# Tuning an antibody Fv against a DUF6036 domain

Target, a bacterial DUF6036 domain-containing protein: MRELINSERLRTFLDALGQAIRFPVRLYLVGGTSLIHFGLKEQTVDIDLSWEVDVKNQTELIEVLRNLKEKLNMSIEEASPKEFIPLPAGWRDRCLWAGRFGPVDVFHFDPYSTALSKIDRGSEVDFDDVAQLLAAGKITMEKLEQCCREIIPLMGAASLRQDPRRFQRNFAILKQRIG

Starting antibody Fv: VH: EVQLQQSGPELVQPGASVKISCKTSGYSFTRYFVHWVKQSHGKSLEWIGGINPRSGRTSYKQSFKDKATLTVDKSSSTAYMELNSLTSEDSAVYYCATLVLLYWGQGTLVTVSA VL: DILLTQSPAILSVSPGERVSFSCRASQSIYNNLHWFQQRINGSPRLLIEYASYLASGIPSRFSGSGSGTDFTLTINSVESEDIADYYCQQMESVRTTFGSGTKLEIK

Predicted complex (target, then binder):
Amino acid sequence: MRELINSERLRTFLDALGQAIRFPVRLYLVGGTSLIHFGLKEQTVDIDLSWEVDVKNQTELIEVLRNLKEKLNMSIEEASPKEFIPLPAGWRDRCLWAGRFGPVDVFHFDPYSTALSKIDRGSEVDFDDVAQLLAAGKITMEKLEQCCREIIPLMGAASLRQDPRRFQRNFAILKQRIG
Amino acid sequence: EVQLQQSGPELVQPGASVKISCKTSGYSFTRYFVHWVKQSHGKSLEWIGGINPRSGRTSYKQSFKDKATLTVDKSSSTAYMELNSLTSEDSAVYYCATLVLLYWGQGTLVTVSA
Amino acid sequence: DILLTQSPAILSVSPGERVSFSCRASQSIYNNLHWFQQRINGSPRLLIEYASYLASGIPSRFSGSGSGTDFTLTINSVESEDIADYYCQQMESVRTTFGSGTKLEIK
């Protein structure tokens, strides 16, 4: 059974990845992993990642990640926020620098997109995570509302699993919870 | 099945206080705001305020800030509204509602006698 | 607070007629406008949420439209069970507000 992920185990993983990789990678910390690295959350089940890499290197990157999962006894998962919600414009520019580990440049995925993905899922833990991002100043409610309005008309166009009614209800619950 | 069961009708004297209960079941009590709404006879619905059952934090319409006090008891999944210093203008039906106003109680009639 | 103005105060129609209810907000509330039905001696019942989404269990003769400041509830073919008061309500602000209501009567 795999141990939970804390900030020390996350650092161990990133160091190991940086030592194993010989080509440039743009790595995104997604979901709970981003909050661990911000210091807003103490533990999570998975290291959730998204990345950009030259297509010729993608198979090698995946194999390295698989090997590190076993070697470090860690749950390491690929997570793509765009599979669950439309991403608001400018998300790439809102990603926050987290450090360089060998040839790997590490970023927090856009905190607004992270918050929107959590609102879409709408669990109690998800709402707590969004509240932490707000309290720490990583996002503002004003900008979050703007992002929400931008993506709502786009929901359901590419995926029937995207439900703008449910999303808006979850956002209402979050606002009442915070307010 | 979600249910909000309110306490029964109240006939009270001017100047008294009344405490109305709203017992909930069939959902996660702490997930949703509990709203309170006033409806005077032949009048529209008027929001009084709401309470976050998780934190106990309240929000009030300004005109009710000194009139109403909202509380919760998490152990019994029950919300309460206390109305103080009653006058004939407080005679109304009072509703509780939750799940973003999807479910409503049956209403509690408060009559303040002349 | 956000003011919701409903018009007219009373609608009198014959069975089978189409009827429309108007709600105007004092500022943009985007699509965060909801419609309720209240029959005599009954609690309010959600009909339409977020301007146009039909609530579960509500007959398809009900529909909603609008965005921004101007919103419409429509009953395509009025039935006797539709005799009620109709309220609009906004959730754009944490301090929610209701319109003054429109009474539907059958001739």
């Amino acid at each position: 059974m795999r141990e939970l992920i804390n900030s020390e185990r996350l650092r161990t993983f990133l160091d190991a990845l940086g030592q194993a990789i010989r080509f440039p990678v743009r790595l995104y910390l997604v979901g709970g992993t981003s909050l661990i690295h911000f210091g807003l959350k103490e533990q999570t089940v998975d290291i959730d990642l998204s990345w950009e890499v030259d297509v010729k290197n993608q198979t090698e990157l995946i194999e390295v990640l698989r090997n590190l999962k076993e070697k470090l006894n860690m749950s390491i998962e690929e997570a793509s926020p765009k599979e669950f919600i439309p991403l608001p414009a400018g998300w790439r520019d809102r990603c926050l620098w987290a450090g360089r580990f060998g040839p790997v440049d590490v970023f927090h995925f856009d905190p607004y997109s992270t918050a929107l993905s959590k609102i879409d899922r709408g669990s109690e833990v998800d709402f707590d995570d969004v509240a932490q991002l707000l309290a720490a100043g990583k996002i503002t409610m004003e900008k979050l509302e703007q992002c929400c309005r931008e993506i709502i008309p786009l929901m359901g166009a590419a995926s029937l699993r995207q439900d703008p009614r449910r999303f808006q209800r979850n956002f209402a619950i979050l606002k009442q919870r915070i307010g | 099945e979600v249910q909000l069961q309110q306490s029964g009708p109240e006939l009270v004297q001017p100047g008294a206080s009344v405490k109305i209960s709203c017992k909930t079941s069939g959902y996660s009590f702490t997930r949703y705001f509990v709203h309170w709404v006033k409806q005077s006879h032949g009048k529209s619905l008027e929001w009084i305020g709401g309470i976050n059952p998780r934190s106990g934090r309240t929000s009030y319409k300004q005109s009710f800030k000194d009139k109403a006090t909202l509380t919760v008891d998490k152990s019994s999944s029950t919300a309460y509204m206390e109305l103080n210093s009653l006058t004939s203008e407080d005679s109304a039906v009072y509703y509780c509602a939750t799940l973003v106003l999807l479910y409503w109680g049956q209403g509690t009639l408060v009559t303040v006698s002349a | 607070d956000i003011l919701l103005t409903q018009s007219p105060a009373i609608l009198s129609v014959s069975p089978g007629e189409r009827v429309s209810f108007s709600c105007r907000a004092s500022q943009s509330i985007y699509n965060n406008l909801h419609w309720f039905q209240q029959r005599i001696n009954g609690s309010p019942r959600l009909l339409i949420e977020y301007a146009s989404y039909l609530a579960s269990g509500i007959p398809s003769r009900f529909s909603g439209s609008g965005s921004g400041t101007d919103f419409t509830l429509t009953i395509n073919s009025v039935e006797s069970e539709d005799i009620a008061d109709y309220y609009c309500q906004q959730m754009e602000s944490v301090r929610t507000t209701f319109g003054s209501g429109t009474k539907l009567e059958i001739k």

The site is largely helical. Target Glu124 and Asp128 form an acidic patch facing the heavy chain, near Ile173, Gln176 and Arg177. The light chain meets target Arg149, Arg165, Gln168 and Arg169.

Antibody residues carry H: (heavy) or L: (light) and are numbered sequentially along each chain; residues without a prefix belong to the target. Every structure and binding outcome here is computed, not measured. Each design is made from, and compared with, the best one so far, called the template.

## Charged patches on the target

Does L:Glu49 to Asp, together with L:Ala55 to Glu, strengthen the antibody's hold on the target?

Prediction: Yes, it strengthens binding. At framework position L:49, the shorter Asp keeps the salt bridges that Glu makes with Arg165 and Arg169. In CDR-L2, L:Ala55 only grazes Arg165, whereas Glu forms a salt bridge with it. Extra negative charge plausibly suits these arginines, though neither mutation is tested alone. Both pass into the template.

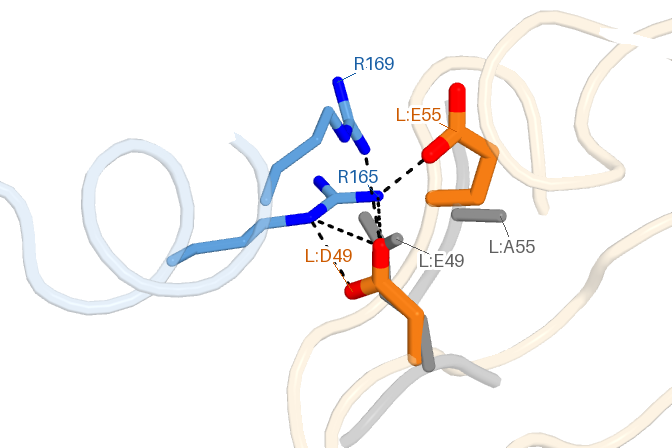
L:Glu49 to Asp and L:Ala55 to Glu beside Arg165 and Arg169, with old side chains gray, new ones orange and target residues blue. Dashes in these pictures mark polar contacts in a single prediction; only those that persist from model to model count as bonds in the text.

How does the H:Arg54 to Tyr design bind compared with the template?

Prediction: It binds far more weakly. In CDR-H2, H:Arg54 forms salt bridges with Glu124 and Asp128 and lies against Arg177, despite their shared charge. Tyr makes no lasting contact. Pairing with the acidic patch apparently outweighs any repulsion from Arg177, and the template keeps Arg.

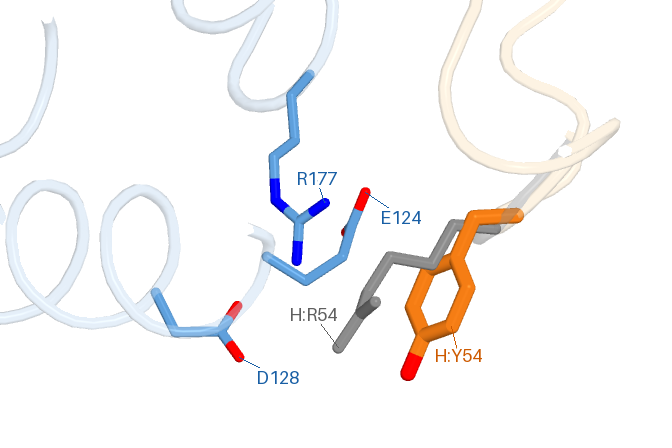
H:Arg54 to Tyr, with target Glu124, Asp128 and Arg177.

## CDR-L2 and the CDR-H1 position near Gln176

How does binding shift, if at all, with L:Tyr50 to Arg?

Prediction: It shifts sharply downward. This CDR-L2 tyrosine hydrogen-bonds to the backbone of Gln168 and rests against Gln168 and Arg169. With Arg, the complex cannot be modelled reliably. Losing the ring is a likely cause, and positive charge near the target's arginines may add to the cost. Tyr stays.

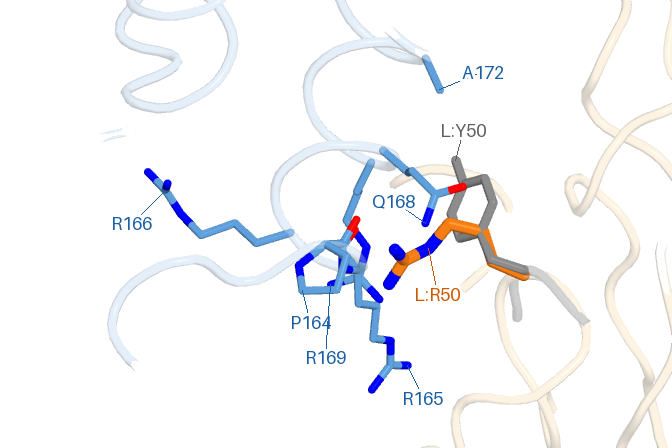
L:Tyr50 to Arg, laid onto the earlier design's pose, with target Arg165, Gln168 and Arg169.

What happens to binding with H:His35 to Thr?

Prediction: It is roughly unchanged. H:His35 in CDR-H1 only brushes Gln176, and the smaller Thr has no consistent target contact. There seems to be little to lose here, and the template retains His.

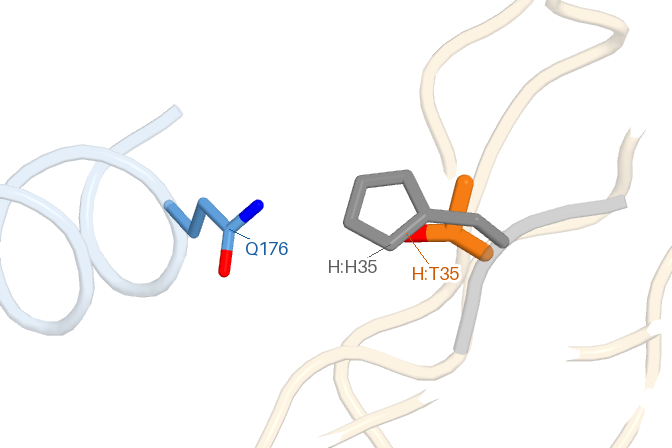
H:His35 to Thr, with target Gln176.

Does L:Tyr50 to Gly tighten binding?

Prediction: No, binding gets much weaker. Gly has no side chain to replace the tyrosine's hydrogen bond or its packing on Gln168 and Arg169, and no dependable bound arrangement emerges. Since Gly adds no charge, the Arg and Gly results together point to the loss of Tyr itself. The mutation is dropped.

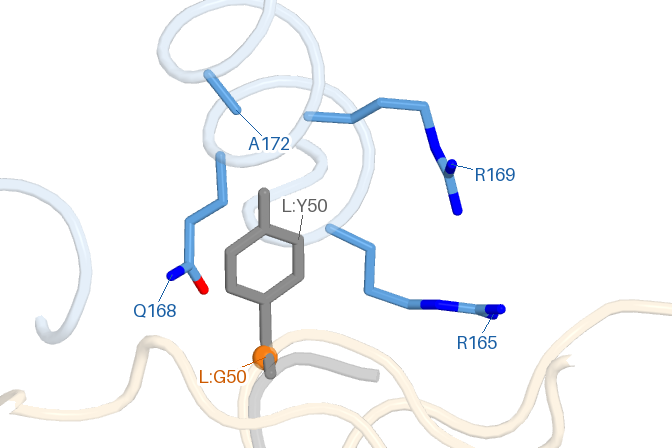
L:Tyr50 to Gly, with target Arg165, Gln168, Arg169 and Ala172.

How does the L:Tyr53 to Gln design compare with the template?

Prediction: It binds far more weakly. L:Tyr53 in CDR-L2 lies against Arg165. Gln still packs there, and adds a backbone hydrogen bond to Arg165 and a hydrogen bond to Gln168. Elsewhere, H:Arg31 gains a hydrogen bond to Asn170, while L:Asn31 loses its bond to Gln168. These contacts do not readily explain so large a drop, though an aromatic ring may suit arginine better than an amide does. Tyr remains.

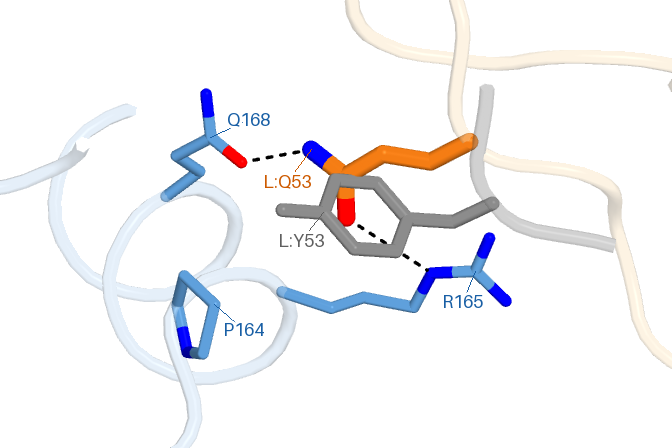
L:Tyr53 to Gln, with target Pro164, Arg165 and Gln168.

Which way, if any, does binding move with L:Tyr53 to Val?

Prediction: It moves steeply downward. With short, branched Val replacing the ring against Arg165, the binding geometry becomes uncertain. Neither a polar nor a small hydrophobic substitute serves, which suggests that the broad aromatic face matters. The template is unchanged.

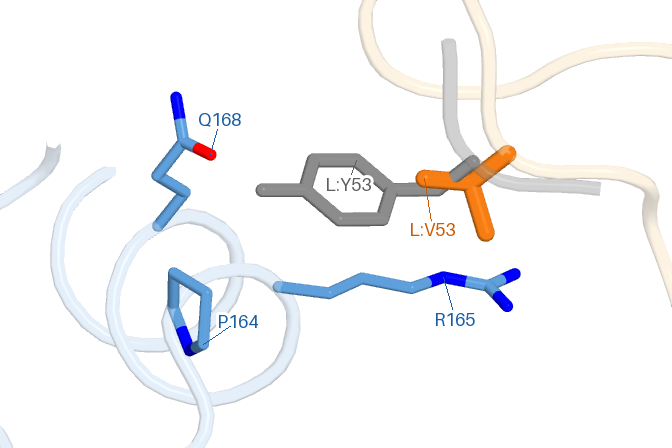
L:Tyr53 to Val, with target Pro164, Arg165 and Gln168.

## CDR-H1 at the acidic patch

What does H:Arg31 to Ala do to binding?

Prediction: Binding gets much weaker. H:Arg31 hydrogen-bonds to the backbone of Gly122, in a target loop, and forms a salt bridge with Glu124. Ala lacks both the reach and the charge, and its complex cannot be placed with confidence. The arginine looks like an anchor and is kept.

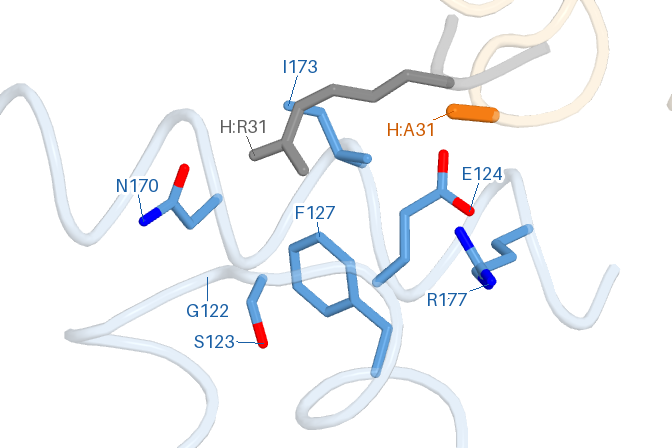
H:Arg31 to Ala, with target Gly122, Glu124 and Phe127.

Does H:Arg31 to Tyr strengthen the hold on the target?

Prediction: No, binding gets weaker, though less severely than with Ala. Tyr preserves the bond to Gly122 and packs against Glu124, Phe127 and Ile173, but the salt bridge is gone. H:Ser28 gains a hydrogen bond to Glu124 and H:Val100 packs on Ile173, while H:Arg54 stops packing on Arg177. Bulk and hydrogen bonding seem to compensate only partly for the missing charge, so Arg stays.

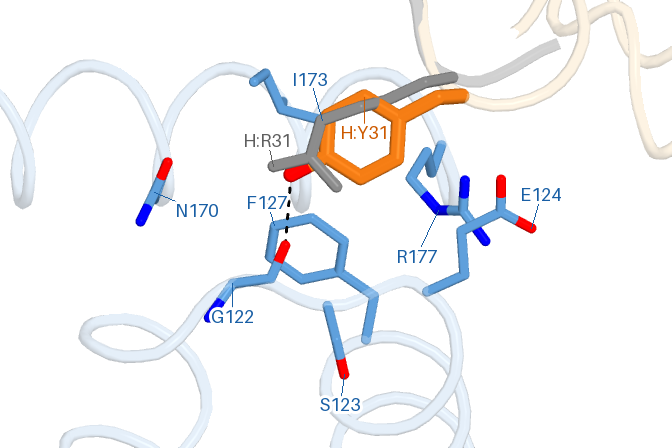
H:Arg31 to Tyr, with target Gly122, Glu124, Phe127 and Ile173.

## Facing the helix from Arg165 to Arg177

How does the L:Asp49 to Tyr design bind relative to the template?

Prediction: It binds far more weakly. Asp pairs with Arg165 and Arg169, while the design with bulky, neutral Tyr yields no trustworthy model of the complex. Both Glu and Asp form these salt bridges, so this position probably needs an acid, and crowding may also count against Tyr. Asp is retained.

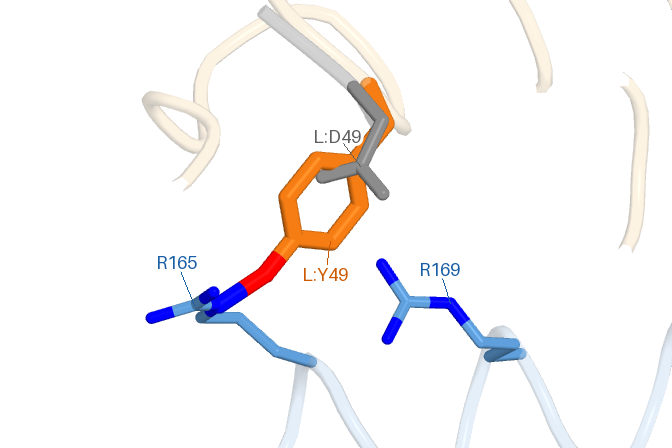
L:Asp49 to Tyr, with target Arg165 and Arg169.

Does binding shift with H:His35 to Tyr?

Prediction: It doesn't shift appreciably. The longer Tyr turns a glancing contact with Gln176 into a hydrogen bond. A new bond need not bring a net gain, perhaps because it replaces bonds to water. With Thr and Tyr both neutral in effect, the position appears tolerant, and His stays.

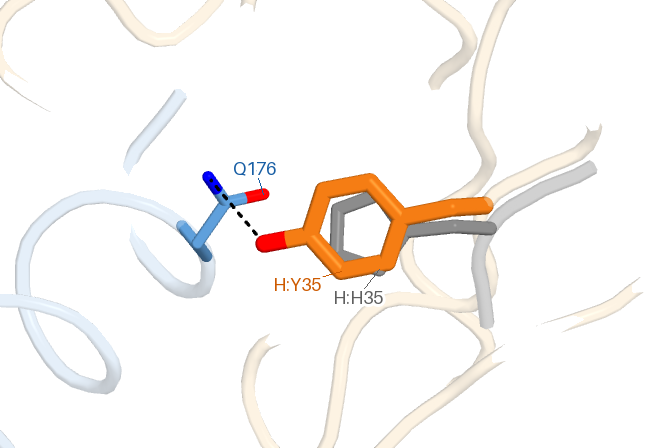
H:His35 to Tyr, with target Gln176.

What happens if L:Asn31 changes to Asp?

Prediction: Binding gets weaker. This CDR-L1 residue hydrogen-bonds to Gln168 as either Asn or Asp, so the contacts leave the decline unexplained. One possibility is that a charged side chain costs more to strip of water when its partner is neutral. The template keeps Asn.

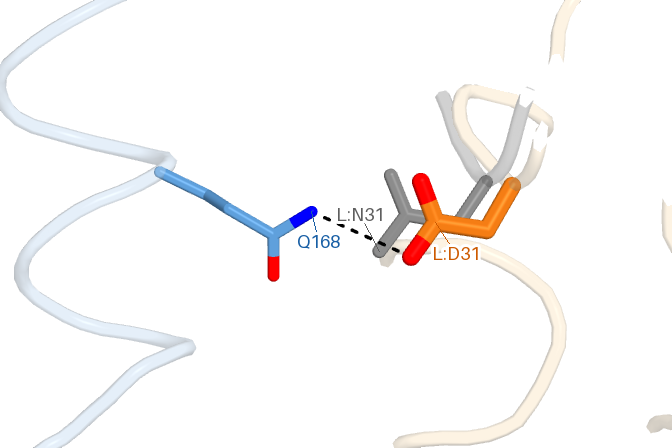
L:Asn31 to Asp, with target Gln168.

Does H:Phe33 to Val strengthen binding?

Prediction: Yes, it strengthens binding greatly. In CDR-H1, Phe packs on Gln176, while the smaller Val packs on both Gln176 and Arg177. H:Arg31 also gains packing on Phe127 and a backbone hydrogen bond to Arg177. That comes with H:Arg31 nearing the like charge of Arg177, and H:Arg54 no longer packs on that residue. Removing the ring may let the loop settle closer to the target. Val joins the template.

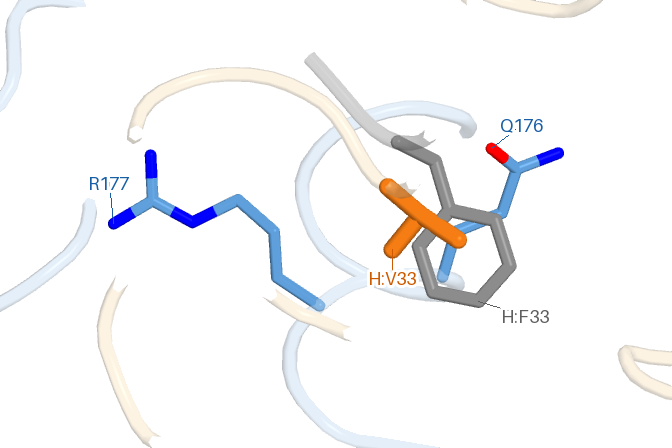
H:Phe33 to Val, with target Gln176 and Arg177.

How does the H:Val100 to Leu design bind compared with the template?

Prediction: It binds more tightly. In CDR-H3, Val only skims Arg169, Ala172, Ile173 and Gln176. Leu reaches farther and packs against Arg169, Ala172 and Ile173, probably filling a gap over this largely nonpolar part of the helix. The mutation is carried forward.

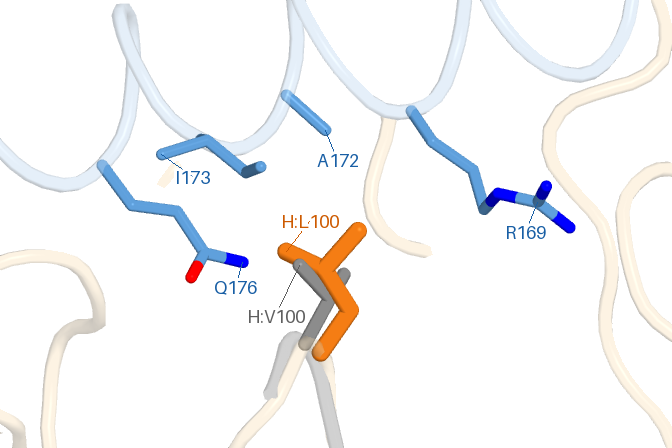
H:Val100 to Leu, with target Arg169, Ala172, Ile173 and Gln176.

## What the target wants

The best design combines L:Glu49 to Asp, L:Ala55 to Glu, H:Phe33 to Val and H:Val100 to Leu. It is predicted to bind far better than the starting antibody, with a confidently modelled interface.

Its sequence: VH: EVQLQQSGPELVQPGASVKISCKTSGYSFTRYVVHWVKQSHGKSLEWIGGINPRSGRTSYKQSFKDKATLTVDKSSSTAYMELNSLTSEDSAVYYCATLLLLYWGQGTLVTVSA VL: DILLTQSPAILSVSPGERVSFSCRASQSIYNNLHWFQQRINGSPRLLIDYASYLESGIPSRFSGSGSGTDFTLTINSVESEDIADYYCQQMESVRTTFGSGTKLEIK

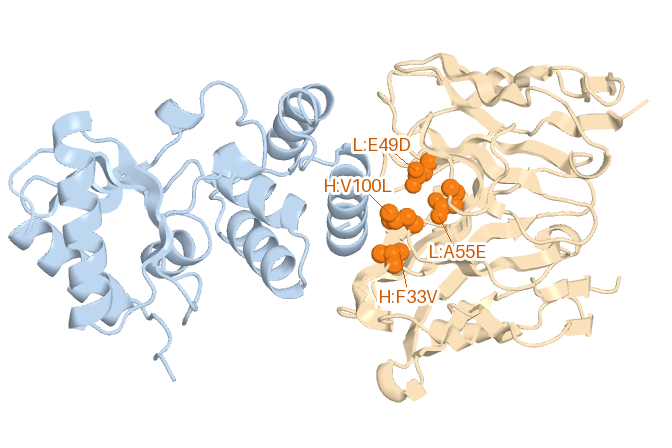
The whole final complex, with the target pale blue, the antibody pale orange and side chains that differ from the start as orange spheres.

The predictions favor matching charge on both sides of the site: Arg at H:31 and H:54 for the patch formed by Glu124 and Asp128, and acids at L:49 and L:55 for Arg165 and Arg169. They favor Tyr at L:50 and L:53, lying against the helix around Arg165 to Arg169, and neutral Asn at L:31 beside Gln168.

Hydrophobic side chains do best in the models when sized to their place: compact Val at H:33 against Gln176 and Arg177, and longer Leu at H:100 against Ala172 and Ile173. H:35 tolerates the changes tried. The predictions argue against giving up the salt bridges, replacing either of those CDR-L2 tyrosines, or assuming that an extra hydrogen bond will mean tighter binding.